The starting design was an 89-residue minibinder directed at a bacterial NUDIX hydrolase.

Target: MQHVIEEHLGSIIIDGQRCEVAVRSEPDEDGTWHNALIFRRDGRVPGTDELVAGVEWHVPPGIALQRAIELPEKDRLELFQRALRPRPPLL

Starting design: SRFRTRGLSPEQRRKAEYLDRSFDFTARAEEAGLMSPAQAEAADYYIAKIARSYGIEPEIPYPPPRNLSPAERRRGLRFGAFTPADLQQ

The binder's first helix lay across a target strand (I5 to H8) and a target helix (P61 to E70). The following loop reached the target's P27 and W33, the second helix rested on the target helix, and the third touched target loops around D30 and H58. All structures here, and all gains, losses and ties, were computed rather than measured. Each variant was built on the baseline, the best design up to that point.

## Variant 1: I50Y

Binder I50, in the second helix, only grazed the target's Q66. Against the baseline, I50Y likely lost on binding. It gave no reliable pose, and so slight an original contact does not explain why.

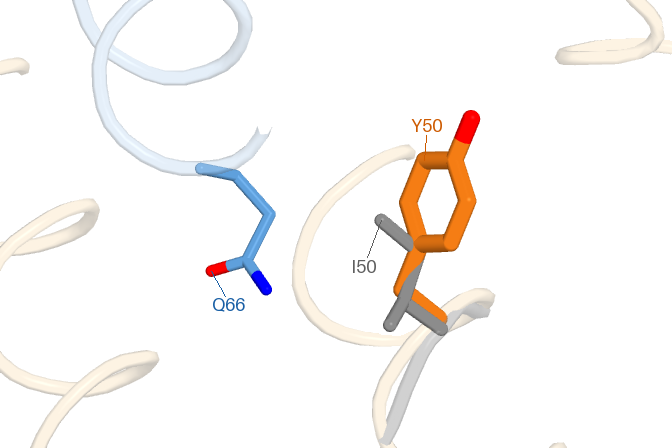
I50Y laid onto the earlier pose near Q66, with the old side chain gray, the new one orange and target residues blue. Dashes in these pictures mark polar contacts in a single prediction; the text goes by what most predictions agree on, which may be fewer bonds.

## Variant 2: A43L

Binder A43, also in the second helix, packed against the target's I63. When A43L was introduced, predicted binding declined. The complex could not be modelled with confidence, perhaps because a methyl group fitted where leucine did not.

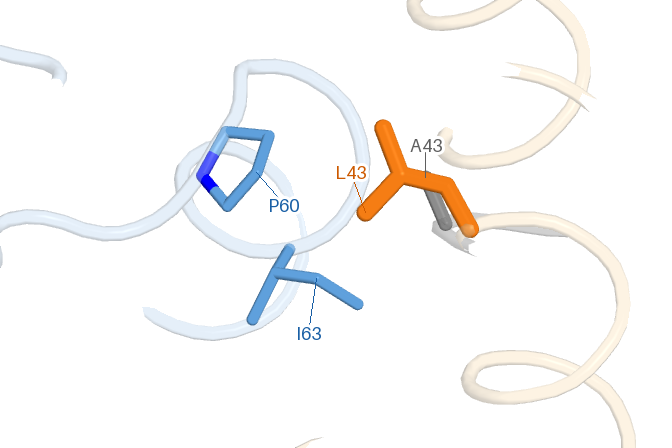
A43L beside target P60 and I63.

## Variant 3: F25V, R28V, A43F

In the first helix, F25 covered the target's I5, E6, E7, P61 and L65, while R28 hydrogen-bonded to the target's E6 backbone and formed a salt bridge with its E7. A43 touched target I63. The binder bearing all three substitutions was predicted to engage much less tightly and had no dependable pose. Lost aromatic surface, lost charge or crowding could each have contributed.

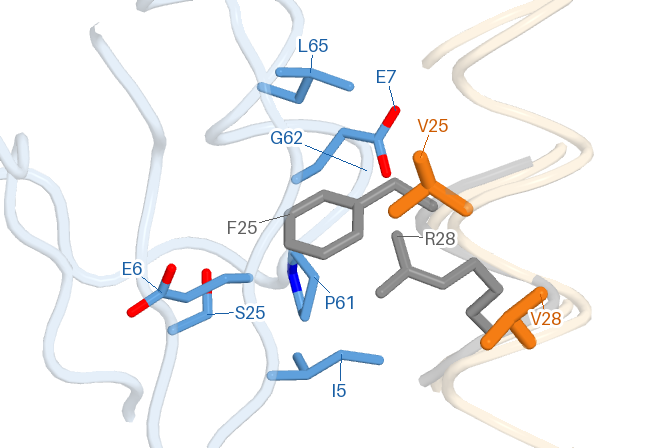
F25V and R28V laid onto the earlier pose near target I5, E7, P61 and L65.

## Variant 4: L19F, S22D, M35A

Binder L19 packed on the target's Q66, and S22 hydrogen-bonded to it. The loop residue M35 lay against target W33, P60 and P61. Swapping in all three made a far weaker predicted binder, with no clear placement. Alanine may have left that nonpolar patch uncovered, but no substitution could be singled out.

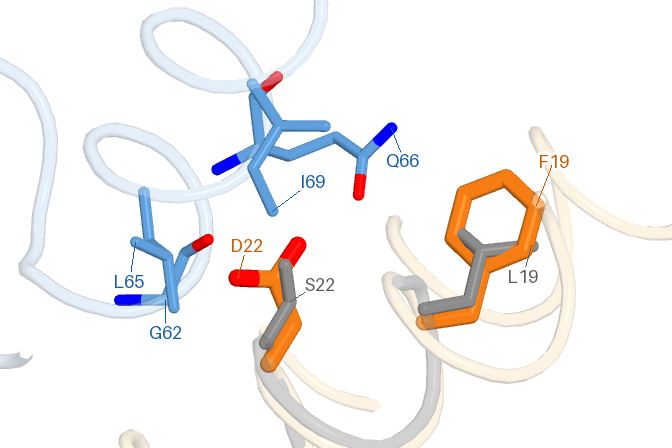
S22D and L19F laid onto the earlier pose near target G62, L65, Q66 and I69.

## Variant 5: R21H

Binder R21, in the first helix, hydrogen-bonded to the backbone of target H8. With R21H, the binder was expected to bind much less readily. Its position became uncertain. Histidine is shorter and mostly uncharged, so it probably could not replace arginine's reach toward this acidic strand.

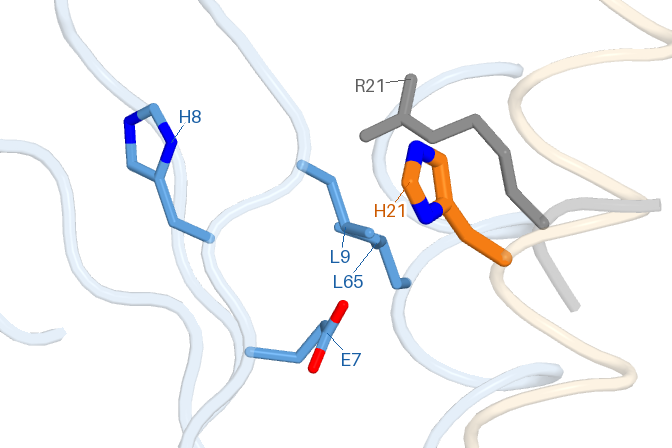
R21H beside target E7, H8, L9 and L65.

## Variant 6: L34E, M35I, P84D

Binder L34 packed on the target's H3, V4, I5 and P27, and M35 on its W33, P60 and P61. P84, in the fourth helix, made no lasting contact. Against the baseline, this trio likely lost heavily on binding. No trustworthy pose emerged. A carboxylate in largely nonpolar surroundings was one plausible cost among several.

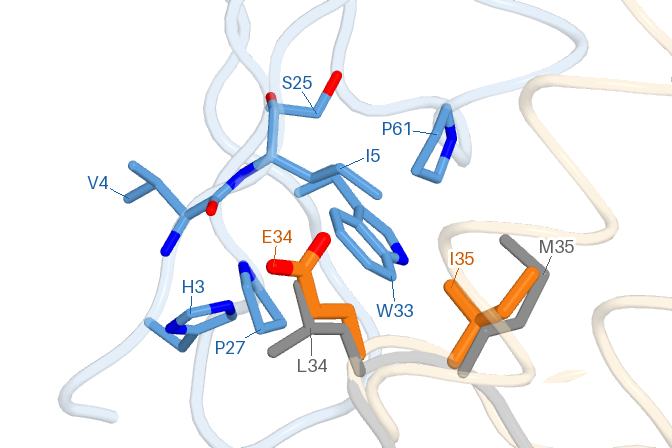
L34E and M35I laid onto the earlier pose near target I5, P27, W33 and P61.

## Variant 7: L34V

The same loop leucine, resting on target H3, V4, I5 and P27, was now changed alone. When L34V was introduced, predicted binding improved, and it became the baseline.

V34 packed on the target's H3, I5, E26 and P27, and its backbone hydrogen-bonded to target W33. A shorter nonpolar side chain may have let the loop settle closer. Binder K15 gained a salt bridge with target E70, and S22 moved its hydrogen bond from target Q66 to the G62 backbone, while the second helix lost some packing.

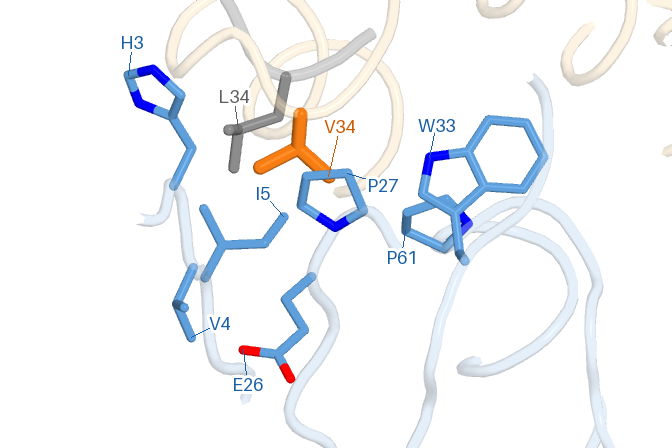
L34V among target H3, I5, E26, P27 and W33.

## Variant 8: S22Q, A29M, R75T

Binder S22 touched target G62, and A29 touched P61. R75, in the third helix, lay along target D30 to T32, hydrogen-bonding to the D30 backbone. The binder bearing these substitutions was predicted to engage far less tightly and could not be placed reliably. Enlarging two small residues may have crowded the target helix, though removing the arginine could also have mattered.

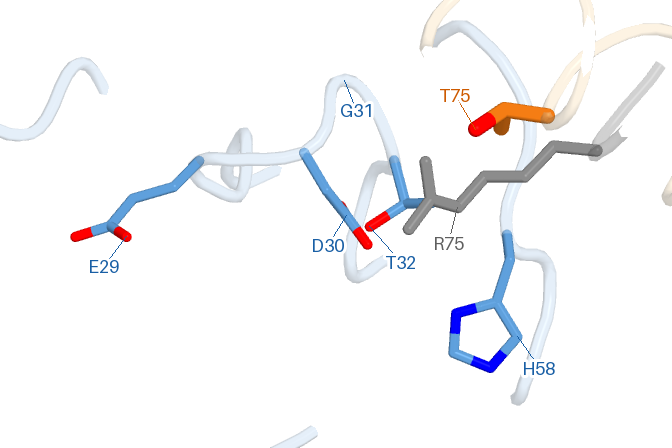
R75T beside target D30, G31, T32 and H58.

## Variant 9: M35L

Binder M35 still rested on target W33, P60 and P61. Swapping in M35L produced a much weaker predicted binder, without a credible pose. Leucine is similarly hydrophobic, so shape was the likely issue: flexible, unbranched methionine can mold itself against rings. The earlier variants containing alanine or isoleucine here were consistent with this.

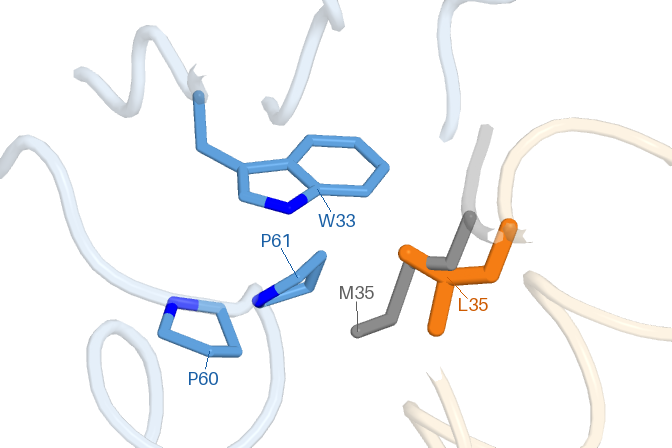
M35L against target W33, P60 and P61.

## Variant 10: A43V

In this baseline, binder A43 packed on target P60. With A43V, the binder was expected to bind far less readily.

V43 touched both P60 and I63 of the target, but binder A32 and V34 lost their backbone hydrogen bonds to target H3 and W33, and binder Q39 left W33. The added bulk probably displaced the neighboring loop. Like leucine, valine suggested that this site had little spare room.

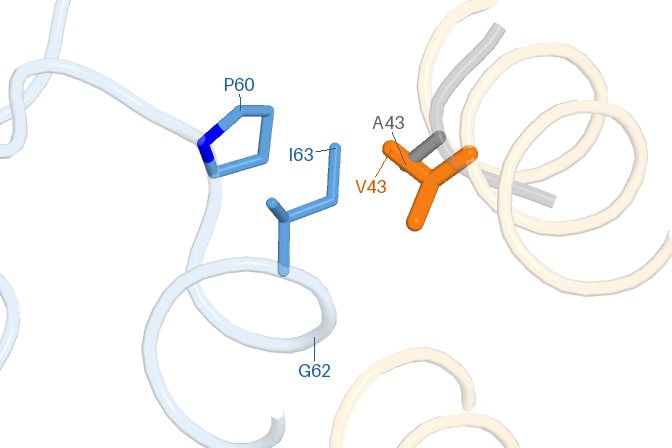
A43V beside target P60, G62 and I63.

## Variant 11: F25W, A32P, F79L

Binder F25 bridged the target's strand and helix, the A32 backbone bonded to target H3, and F79, in the third helix, packed on target H58 and V59. Against the baseline, the combination likely lost by a wide margin on binding. The pose was unresolved. Tryptophan may have been too large, or proline may have distorted the first helix, but neither was tested alone.

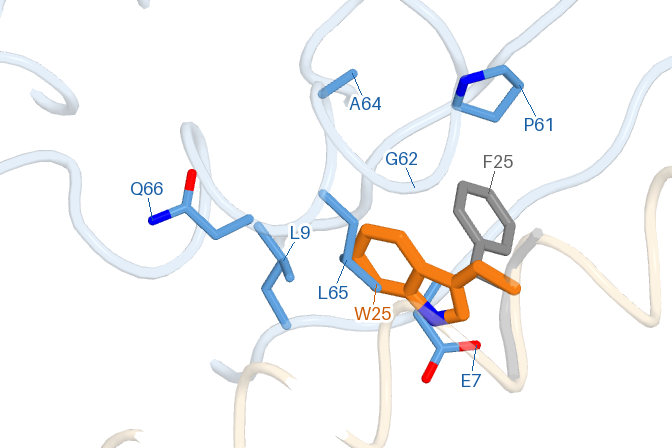
F25W laid onto the earlier pose near target E7, L9, P61 and L65.

## Variant 12: I47L

Binder I47, in the second helix, packed on target I63. When I47L was introduced, modelled binding improved, and the substitution was carried forward alongside V34.

L47 reached both I63 and Q66 of the target. Binder S22 shifted its hydrogen bonding from target G62 to Q66, and F25 gained contact with target S25. Leucine branches farther from the backbone and favors helices, which may have improved the fit without adding volume.

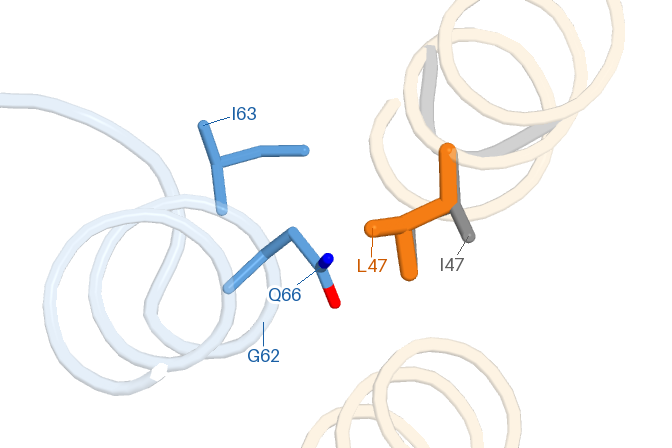
I47L beside target G62, I63 and Q66.

## Variant 13: Y18T

Binder Y18, in the first helix, lay on target I69. The binder bearing Y18T was predicted to engage about as tightly as the baseline, which stayed unchanged. T18 still touched I69, suggesting that this contact did not need an aromatic ring.

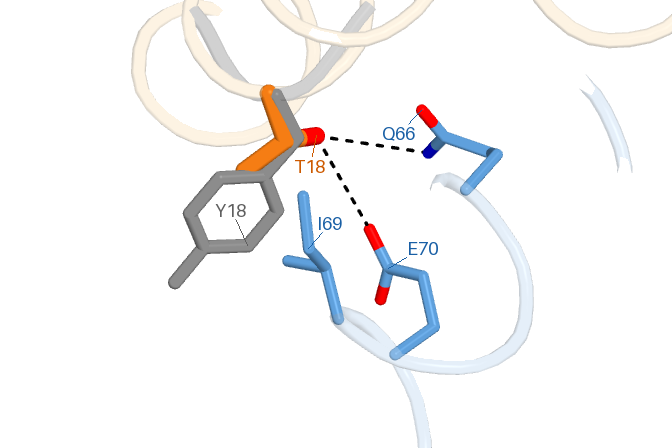
Y18T near target Q66, I69 and E70.

## Variant 14: S22A

Binder S22 hydrogen-bonded to both the side chain and backbone of target Q66. Swapping in S22A left predicted binding much as it was, and the baseline stood. A22 packed on target G62 and Q66. The hydroxyl was apparently dispensable, perhaps because its bonds merely replaced bonds to water.

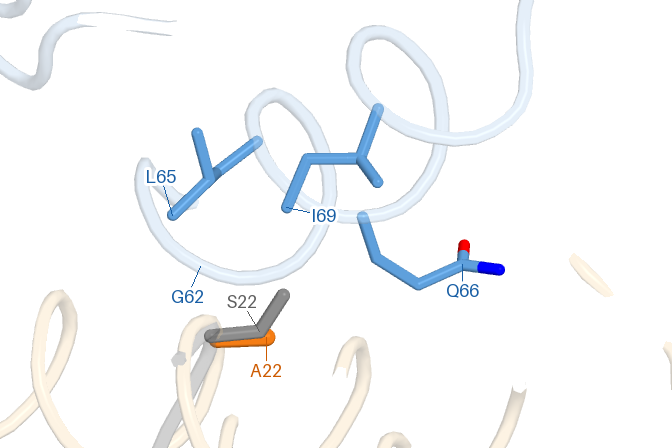
S22A near target G62, L65, Q66 and I69.

## Variant 15: Y18T, S22A, F79I

Binder Y18 touched target I69, S22 bonded to target Q66, and F79 packed on target V59. With all three replaced, the binder was expected to bind more readily and became the baseline.

T18 packed on the target's Q66 and I69, and A22 on its G62, while I79 only brushed its V59 and P60. Binder L19 left target Q66, and Y54 lost its bond to target E70. Since Y18T and S22A had each been neutral, the gain could have come from F79I or from the combination. The contacts did not explain it.

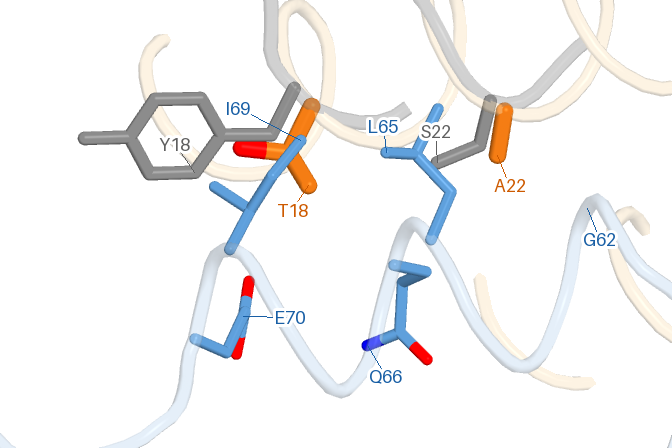
S22A and Y18T along target G62, Q66, I69 and E70.

## Variant 16: R21F, A22W, A71S

Binder R21 formed a salt bridge with target E7, bonded to the H8 backbone and packed on I69. A22 sat against target G62, and A71, in the third helix, skimmed target D30. Against the baseline, these substitutions likely lost badly on binding.

The binder adopted a different pose. F21 met the target's Q17 and R41, W22 met its C19, F39, R40, L51 and F80, and S71 made no persistent contact. The two aromatics probably suited the original site poorly, and their new contacts did not compensate.

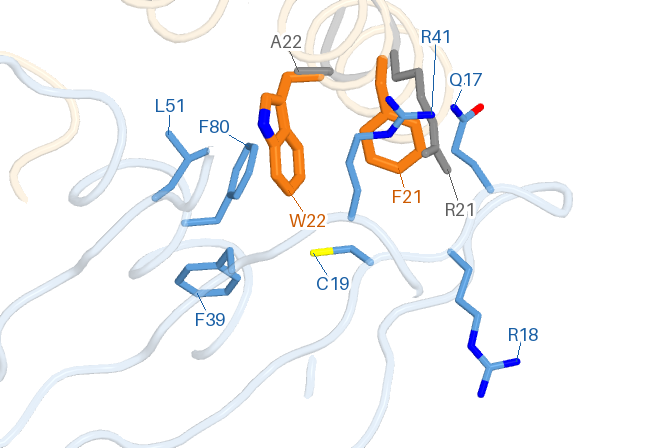
A22W and R21F near target Q17, C19, F39, R41, L51 and F80, with the old binder laid onto the new pose.

## The final design

Variant 15 was the best overall, carrying Y18T, S22A, L34V, I47L and F79I. Its interface was confidently modelled, and its predicted binding was far better than that of the start.

Final design: SRFRTRGLSPEQRRKAETLDRAFDFTARAEEAGVMSPAQAEAADYYLAKIARSYGIEPEIPYPPPRNLSPAERRRGLRIGAFTPADLQQ

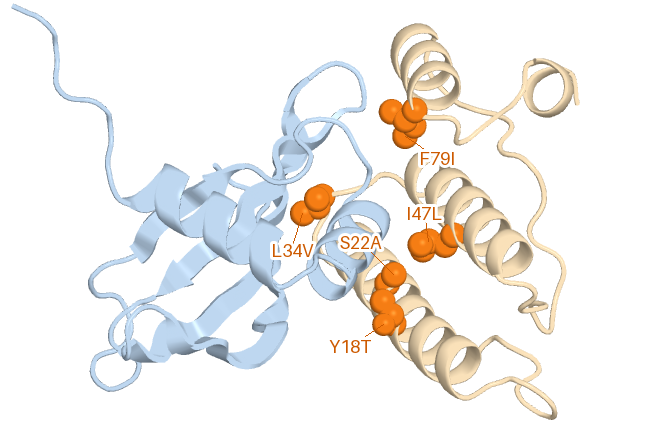
The final complex, with the target pale blue, the binder pale orange and side chains that differ from the start as orange spheres.

The predictions favored a nonpolar center flanked by positive charges. Binder F25 spanned the target's I5, P61 and L65, while R21 and R28 met the target's E7 and strand backbone, and K15 paired with its E70. Of these, only R21 was changed alone. In the binder's loop, compact valine was preferred at 34 and flexible methionine at 35, beside target P27, W33, P60 and P61. Against the target helix, the models favored leucine at binder position 47, alanine at 43 and a small residue at 22, while positions 18 and 79 did not require aromatic rings.

The predictions argued against branched replacements for M35, histidine at 21, tyrosine at 50 and anything bulkier than alanine at 43. Combined substitutions also cautioned, less conclusively, against replacing F25 or R28, putting charge at 34 or enlarging 22 and 29.